The hard part of this site is that it asks for two kinds of chemistry side by side. One part of the surface is rich in lysine and arginine, which suits acidic side chains. Next to it are exposed aromatic and aliphatic residues that need to be covered by something greasy, and a loop offers backbone groups and an acid of its own. A binder has to put the right character over each patch.

The target is maleylacetoacetate isomerase from Ditrysia, and the binder is a 68-residue miniprotein. All the structures are computed models, and every verdict on binding comes from a predicted score for the interface, not from an experiment.

Target sequence: MAENRAILYAFWLSSCSWRVRAALHLKGIPFEERSIDIVKTNQQQTEQFRAINPAQKVPALVIDNVTLVESMAIVQYLEDTRPEPALTPKTPVLRARMRELVEVVVSGIQPLQNNGLQSQFPTTEQYTKFTRYWTDRGLQTLEDLLQKSAGEYCVGDQITLADLCLVPQVYNAVGRHALDISKYPTVSRLYEKLLKEKVFKETHPKVIKSKM

Starting binder: SKEAKRLYKQAKREFLEEARASGVDSDLDLDSDSDSDDQIEFRYDFLFSLEKFSRKHGVNLFEFALNQ

Here is the predicted structure of the unmutated complex.
Amino acid sequence: MAENRAILYAFWLSSCSWRVRAALHLKGIPFEERSIDIVKTNQQQTEQFRAINPAQKVPALVIDNVTLVESMAIVQYLEDTRPEPALTPKTPVLRARMRELVEVVVSGIQPLQNNGLQSQFPTTEQYTKFTRYWTDRGLQTLEDLLQKSAGEYCVGDQITLADLCLVPQVYNAVGRHALDISKYPTVSRLYEKLLKEKVFKETHPKVIKSKM
Amino acid sequence: SKEAKRLYKQAKREFLEEARASGVDSDLDLDSDSDSDDQIEFRYDFLFSLEKFSRKHGVNLFEFALNQ
Repeated sequence: MAENRAILYAFWLSSCSWRVRAALHLKGIPFEERSIDIVKTNQQQTEQFRAINPAQKVPALVIDNVTLVESMAIVQYLEDTRPEPALTPKTPVLRARMRELVEVVVSGIQPLQNNGLQSQFPTTEQYTKFTRYWTDRGLQTLEDLLQKSAGEYCVGDQITLADLCLVPQVYNAVGRHALDISKYPTVSRLYEKLLKEKVFKETHPKVIKSKM
Repeated sequence: SKEAKRLYKQAKREFLEEARASGVDSDLDLDSDSDSDDQIEFRYDFLFSLEKFSRKHGVNLFEFALNQ
């Protein structure tokens, strides 16, 4: 029997979904995207979606007859099973530099800006101040770390998982959090360059929205 | 500052004029509390336009987008 195409459960505006979408594109993996509206109708809160992902978040990827959740776990699986083209540097120190940048985004920014946190604040104003502060603080850290690692990309002259995390984070920082990124010249330079890359043009949220 | 507020109003006006000239739905506005996909995209587009405008003029205008 022919194997089914991969299925990506995603949302057009989701930063974490964009990371996986970009990885699938770079590795030439065909997939069907199924939209989960996490904004208007909160489809992630259904029992049907909880069965796919207990965290009730996008992305989730059905591939190789398994369902995988968490964007970095998914992309690491893709690195393990489809090693070419590599999105991880060969040398251990460059790999460490890549992982520092990834962890700042994935562990230091993303959890502190999640929509689910809003109900834990007495007002939207307090929530907005909290999320803007920690997003901006994380961008400052990224700017400083990039002084050591950046070349044409976040880490040297190779596109890596760090670039797949940076682009959606900056898009969200400006578009969702109204943050001034001009004070982060390396972040800004890399973002503007990367948006011109085929992978990010083809996976841009506006393109995904137009296919819905 | 008065000058920064004037520049923000200029940036907002220029964005709205270009959006309408490009055929963007006139019911979309920057003050709406709607969560429709089109309204969300419109607000993102404005903030990216504002980022470019702010950089061009050497001034941070983002505080005005938060306060109304």

In the starting model, the binder's second helix did most of the work. Its Asp37, Asp38, Glu41 and Asp45 faced the target's Lys40, Lys206 and Lys209, while Ile40, Tyr44, Leu47 and Phe48 covered Trp12, Leu13, Tyr171 and Val174. Phe62 and Leu66 on the third helix reached Ala178 and its neighbors. This was the first reference.

The first mutant was E41F, in the middle of helix 2. It was computed to be strongly unfavorable, so the reference stayed. Glu41 had packed against the target's Lys206 and Lys209 and formed a salt bridge with Lys209. Phe41 kept both lysine contacts and added Trp12 and Pro205, but an aromatic ring can't pair with a lysine's charge, which is probably what hurt.

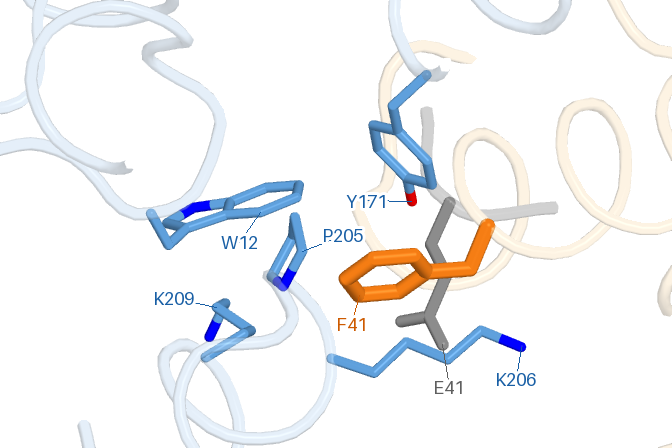
Close-up of E41F, with the old side chain in gray, the new one in orange and the target's Trp12, Tyr171, Pro205, Lys206 and Lys209 in blue. Throughout, dashed lines are the polar contacts of just the one model drawn; the text goes by what most predictions agree on, which may be fewer bonds.

Next came D37L + F48M, both on helix 2. The pair was expected to hurt binding, and the reference was kept. Asp37 had hydrogen-bonded to the target's Trp12 and paired with Lys40; Leu37 packed on Phe11 and Val39 instead. Met48 kept Tyr171 and Val174 but lost Tyr191. The lost charge at 37 may have mattered, though the two edits can't be separated.

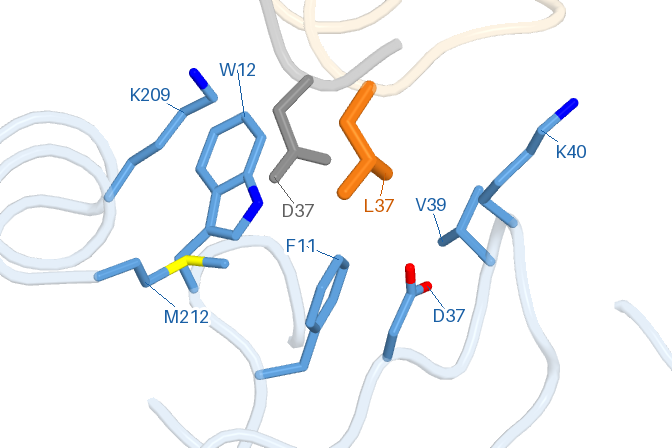
Close-up of D37L, with the target's Phe11, Trp12, Asp37, Val39, Lys40, Lys209 and Met212.

L47F + N60L paired a helix 2 edit with one in the loop before helix 3. This mutant was predicted to diminish binding, leaving the reference in place. Phe47 still packed on the target's Gly175 and Ala178 but no longer on Val174. Leu60 still touched Asp180 but lost the hydrogen bond that Asn60 had made to it, a plausible cost of swapping a polar side chain for a greasy one.

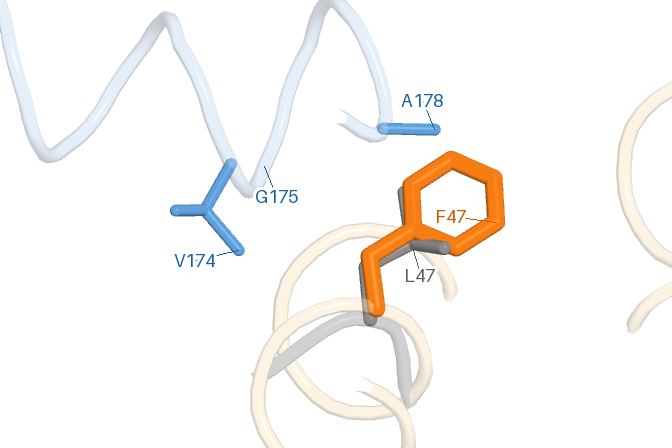
Close-up of L47F, with the target's Val174, Gly175 and Ala178.

The same L47F edit came back with a different partner in D35N + L47F, where residue 35 sits in the loop leading into helix 2. The combination was predicted to be tolerated, with no real change, and it did not replace the reference. Phe47 kept all three of Leu47's contacts this time, and Asn35 packed on the target's Val39, where Asp35 had made only slight contact. A larger side chain at 47 therefore seems bearable, unless D35N was masking a cost.

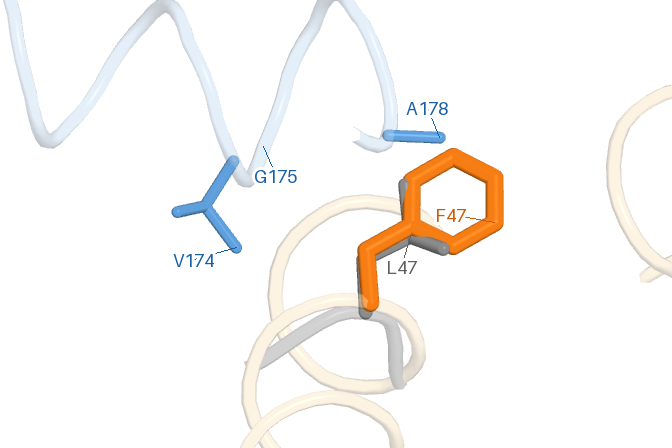
Close-up of L47F in the D35N + L47F mutant, with the target's Val174, Gly175 and Ala178.

F48Y + L66Q added polar groups on helices 2 and 3. It was computed to be unfavorable, and the reference stood. On paper the contacts looked richer: Tyr48 kept Phe48's packing and hydrogen-bonded to the target's Tyr191 and the backbone of Tyr171, while Gln66 hydrogen-bonded to the backbone of Ala178. The contacts don't explain the result.

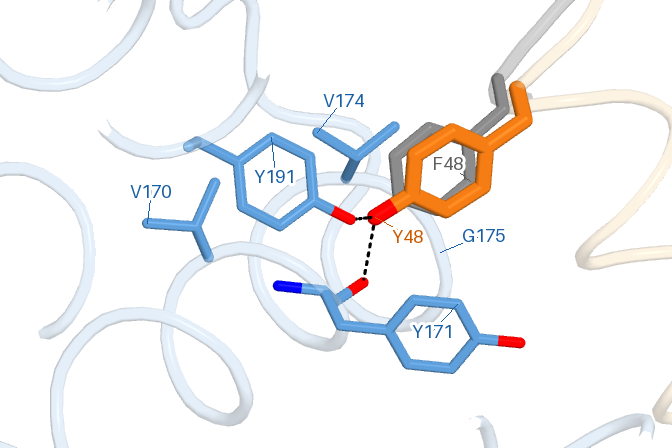
Close-up of F48Y, with the target's Val170, Tyr171, Val174, Gly175 and Tyr191.

I40L was a single, subtle edit on helix 2, trading one aliphatic side chain for its isomer. It was predicted to boost binding, and it became the new reference. Ile40 had packed only on the target's Trp12; Leu40 reached Trp12, Leu13 and Val39. Wider greasy coverage is the likely reason, and it seems to have outweighed Leu47 losing Val174 and the binder's Asp37 coming near the target's Asp37.

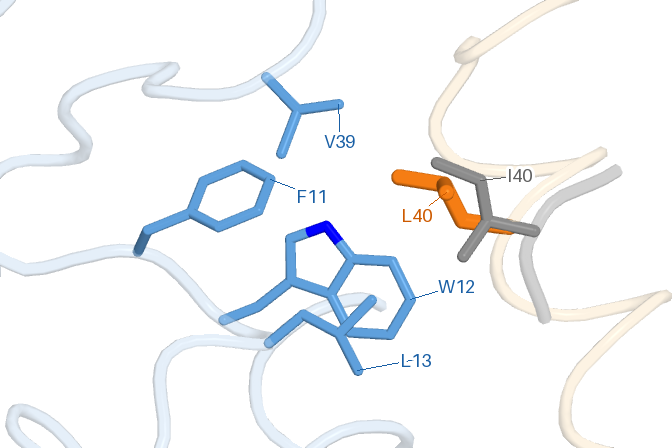
Close-up of I40L, with the target's Phe11, Trp12, Leu13 and Val39.

Y44F + L47H + S49F + E51H changed four positions along helix 2. Together they were predicted to be advantageous, and all four were carried forward. Phe44 kept Tyr44's packing but gave up its hydrogen bond to the target's Asn172. His47 gained a hydrogen bond to the backbone of Gly175. Residue 49 had no steady target contact before or after. Glu51 had sat near the target's Glu192, like charge beside like; His51 instead packed on Val174, Asp180 and Ile181 and hydrogen-bonded to Ile181's backbone. Removing that repulsion may have helped, but no single edit can take the credit.

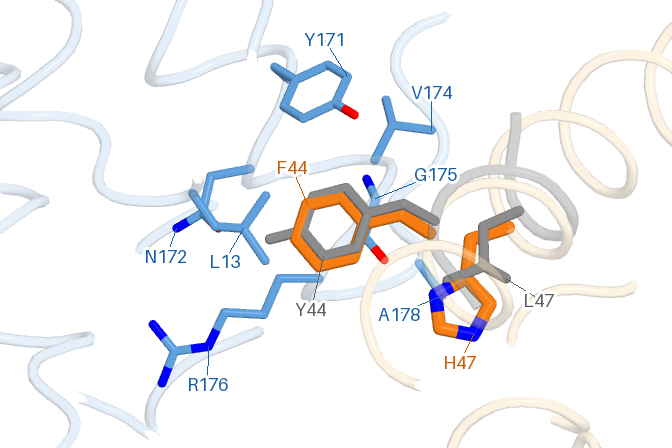
Close-up of Y44F and L47H, with the target's Leu13, Tyr171, Asn172, Val174, Gly175, Arg176 and Ala178.

E41Y + D45Y + H51I + F62I then altered three helix 2 positions and one on helix 3. The mutant was expected to reduce affinity severely, so the reference was unchanged. The model didn't settle on a trustworthy arrangement, so there are no new contacts to read. What was at stake is clear, though: Glu41 and Asp45 had salt bridges to the target's Lys209 and Lys206, and tyrosine carries no negative charge to replace them.

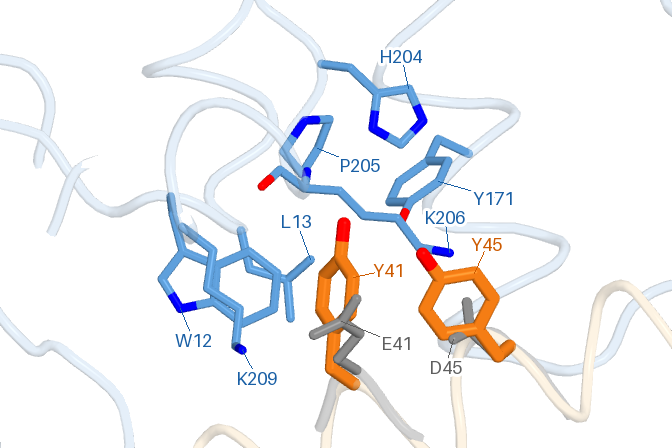
E41Y and D45Y laid onto the earlier design's pose, with the target's Trp12, Leu13, Tyr171, His204, Pro205, Lys206 and Lys209.

E18A was a lone edit on helix 1. It was predicted to be neutral, and the reference was retained. Neither Glu18 nor Ala18 had a steady contact with the target, which fits the lack of effect.

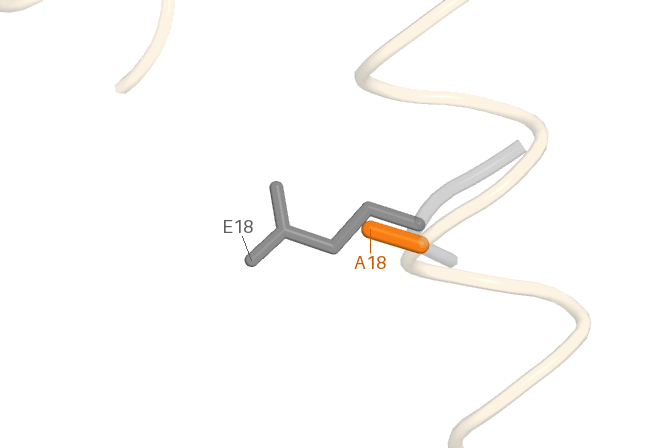
Close-up of E18A, where no target residue is close enough to be drawn.

F62L + L66I reshaped the greasy face of helix 3. The pair was expected to enhance affinity, and it became the reference. Leu62 kept the target's Ala178 and Asp180 but dropped Leu179, while Ile66 exchanged Thr128 for Ala178 and stayed on Arg132. Elsewhere, His51 gained a hydrogen bond to Asp180 and Glu63 a salt bridge with Arg132. The smaller side chain at 62 may have let the helix sit better, but the edits weren't tested apart.

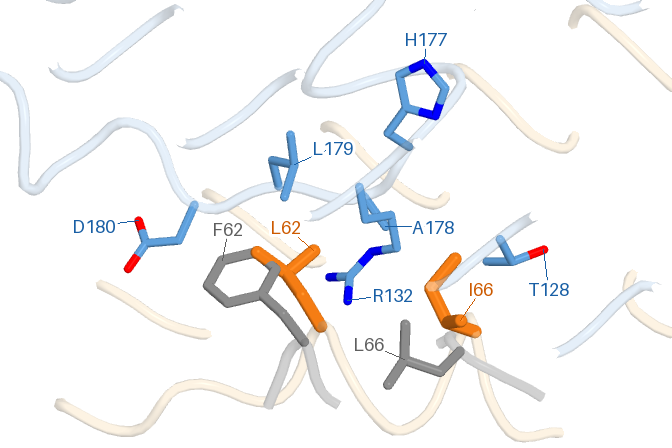
Close-up of L66I and F62L, with the target's Thr128, Arg132, His177, Ala178, Leu179 and Asp180.

D37G removed a side chain near the start of helix 2. It was predicted to be damaging, and the reference held. Asp37 had hydrogen-bonded to the target's Trp12 and packed on Trp12 and Lys209; Gly37 made only slight contact with either. Here the edit stood alone, so losing that side chain is the likely cause, even though Asp37 also sat near the target's Asp37.

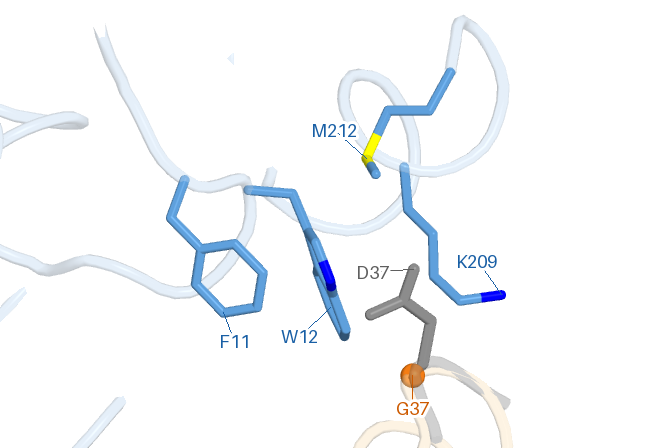
Close-up of D37G, with the target's Phe11, Trp12, Lys209 and Met212.

H47G did the same at the center of helix 2. It was computed to be highly unfavorable, and the reference remained. His47's hydrogen bond to the backbone of the target's Gly175 disappeared, along with its packing on Gly175 and Ala178. Glycine has no side chain to fill that space, and it also tends to loosen a helix.

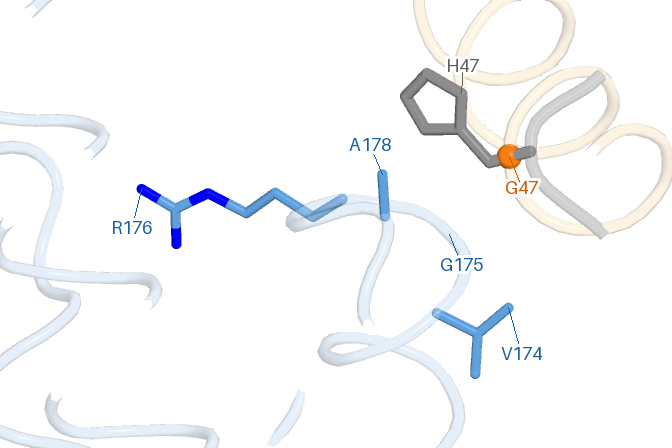
Close-up of H47G, with the target's Val174, Gly175, Arg176 and Ala178.

D45E + H51I combined a conservative acid swap with a polar-to-greasy one. The result was predicted to diminish binding drastically, and neither edit was kept. Glu45 preserved the salt bridge with the target's Lys206 and even packed on it. Ile51 lost His51's hydrogen bonds to Asp180 and to Ile181's backbone, so residue 51 looks the likelier culprit, without being proven.

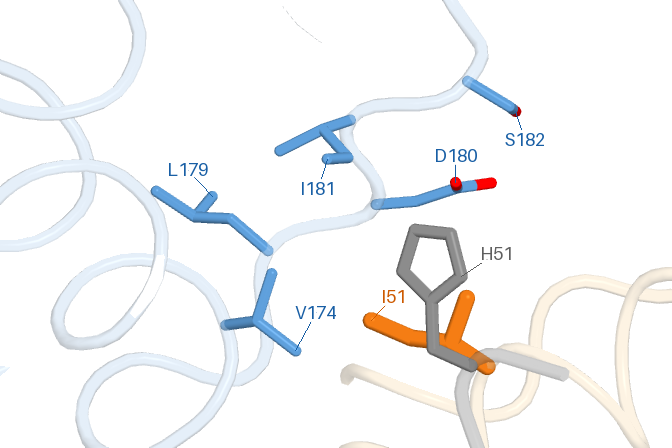
Close-up of H51I, with the target's Val174, Leu179, Asp180, Ile181 and Ser182.

R55E + L62P reversed a charge on helix 2 and put a proline in helix 3. It was expected to hurt, and the reference was untouched. Glu55 packed on the target's Ser182 just as Arg55 had. Pro62 kept Ala178 but lost Asp180, and His51 lost its hydrogen bond to Asp180. Proline fits poorly within a helix, which may be the reason.

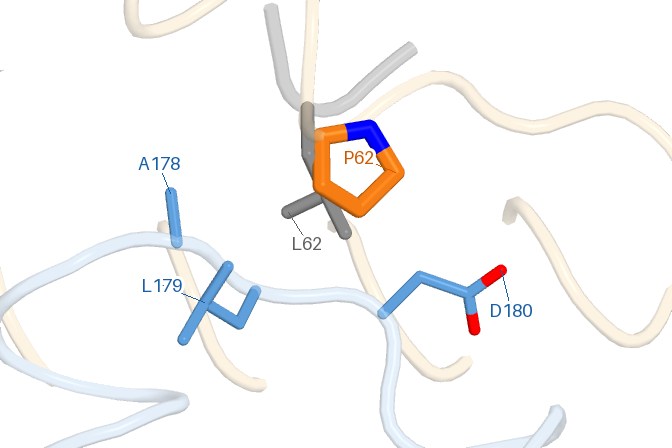
Close-up of L62P, with the target's Ala178, Leu179 and Asp180.

D37N + D38M + F44Y + H51F changed four helix 2 positions at once. This mutant was computed to be unfavorable, so the reference carried on. Asn37 kept the hydrogen bond to the target's Trp12 but lost Lys209; Met38 gave up a salt bridge with that same lysine. Tyr44 regained the hydrogen bond to Asn172, and Phe51 packed well but made no hydrogen bonds. Less negative charge near Lys209 is a reasonable suspect among several.

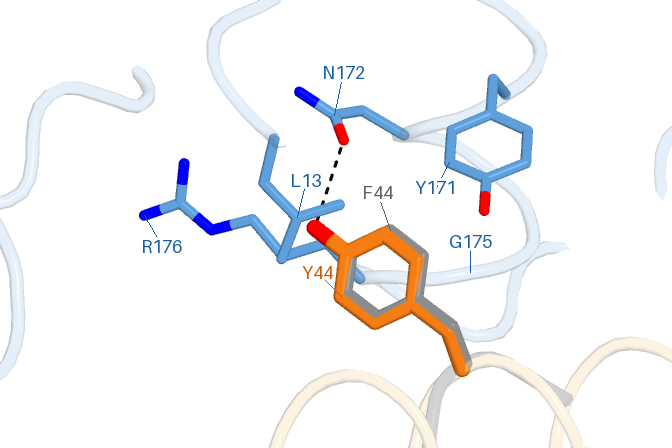
Close-up of F44Y, with the target's Leu13, Tyr171, Asn172, Gly175 and Arg176.

D35K + H47Q + F48M + N60H touched both loops and helix 2. It was predicted to be severely damaging, and the reference was not replaced. Lys35 still packed on the target's Val39 and Lys40, now with like charges together. Gln47 lost the hydrogen bond to Gly175's backbone and the contact with Ala178, Met48 lost Gly175 and Tyr191, and residue 60 hardly met Asp180 either way. Poorer polar and aromatic contacts probably contributed, in unknown shares.

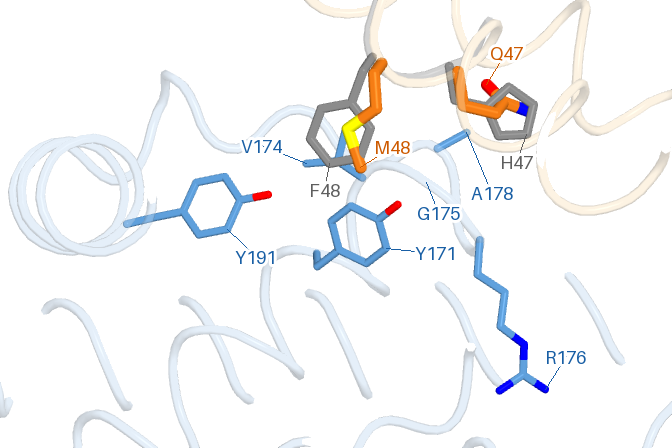
Close-up of F48M and H47Q, with the target's Tyr171, Val174, Gly175, Arg176, Ala178 and Tyr191.

The overall best was therefore the F62L + L66I mutant, which also carried I40L and the Y44F + L47H + S49F + E51H set. It was predicted to bind far better than the starting design, with a confidently modelled interface.

Final binder: SKEAKRLYKQAKREFLEEARASGVDSDLDLDSDSDSDDQLEFRFDFHFFLHKFSRKHGVNLLEFAINQ

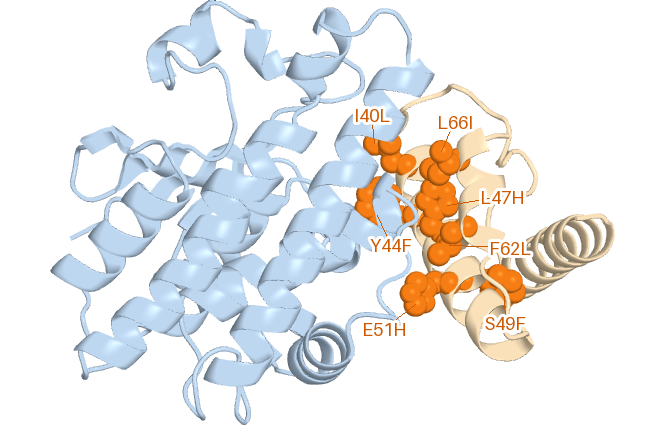
The whole final complex, with the target in pale blue, the binder in pale orange and the side chains that differ from the start as orange spheres.

What this target wants, as far as the predictions go, is an acidic edge beside a greasy center. They favor acids at binder positions 37, 38, 41 and 45, facing the target's lysines. The evidence is firmest at 37 and 41, where single edits to glycine and phenylalanine were unfavorable; at 38 and 45 it rests on combinations. Leucine is favored at 40, over Trp12, Leu13 and Val39. Position 44 wants an aromatic ring, with Phe probably at least as good as Tyr, and 48 seems to prefer Phe to Met or Tyr, though only combinations tested this. At 47, a side chain is needed, and His is a good choice. At 51, His appeared in the better designs, while Ile and Phe appeared only in poorer ones, always with other edits. On helix 3, Leu62 and Ile66 did well as a pair. The things to avoid are replacing the acids near the lysines with greasy residues, glycine at 37 or 47 and, more tentatively, proline at 62.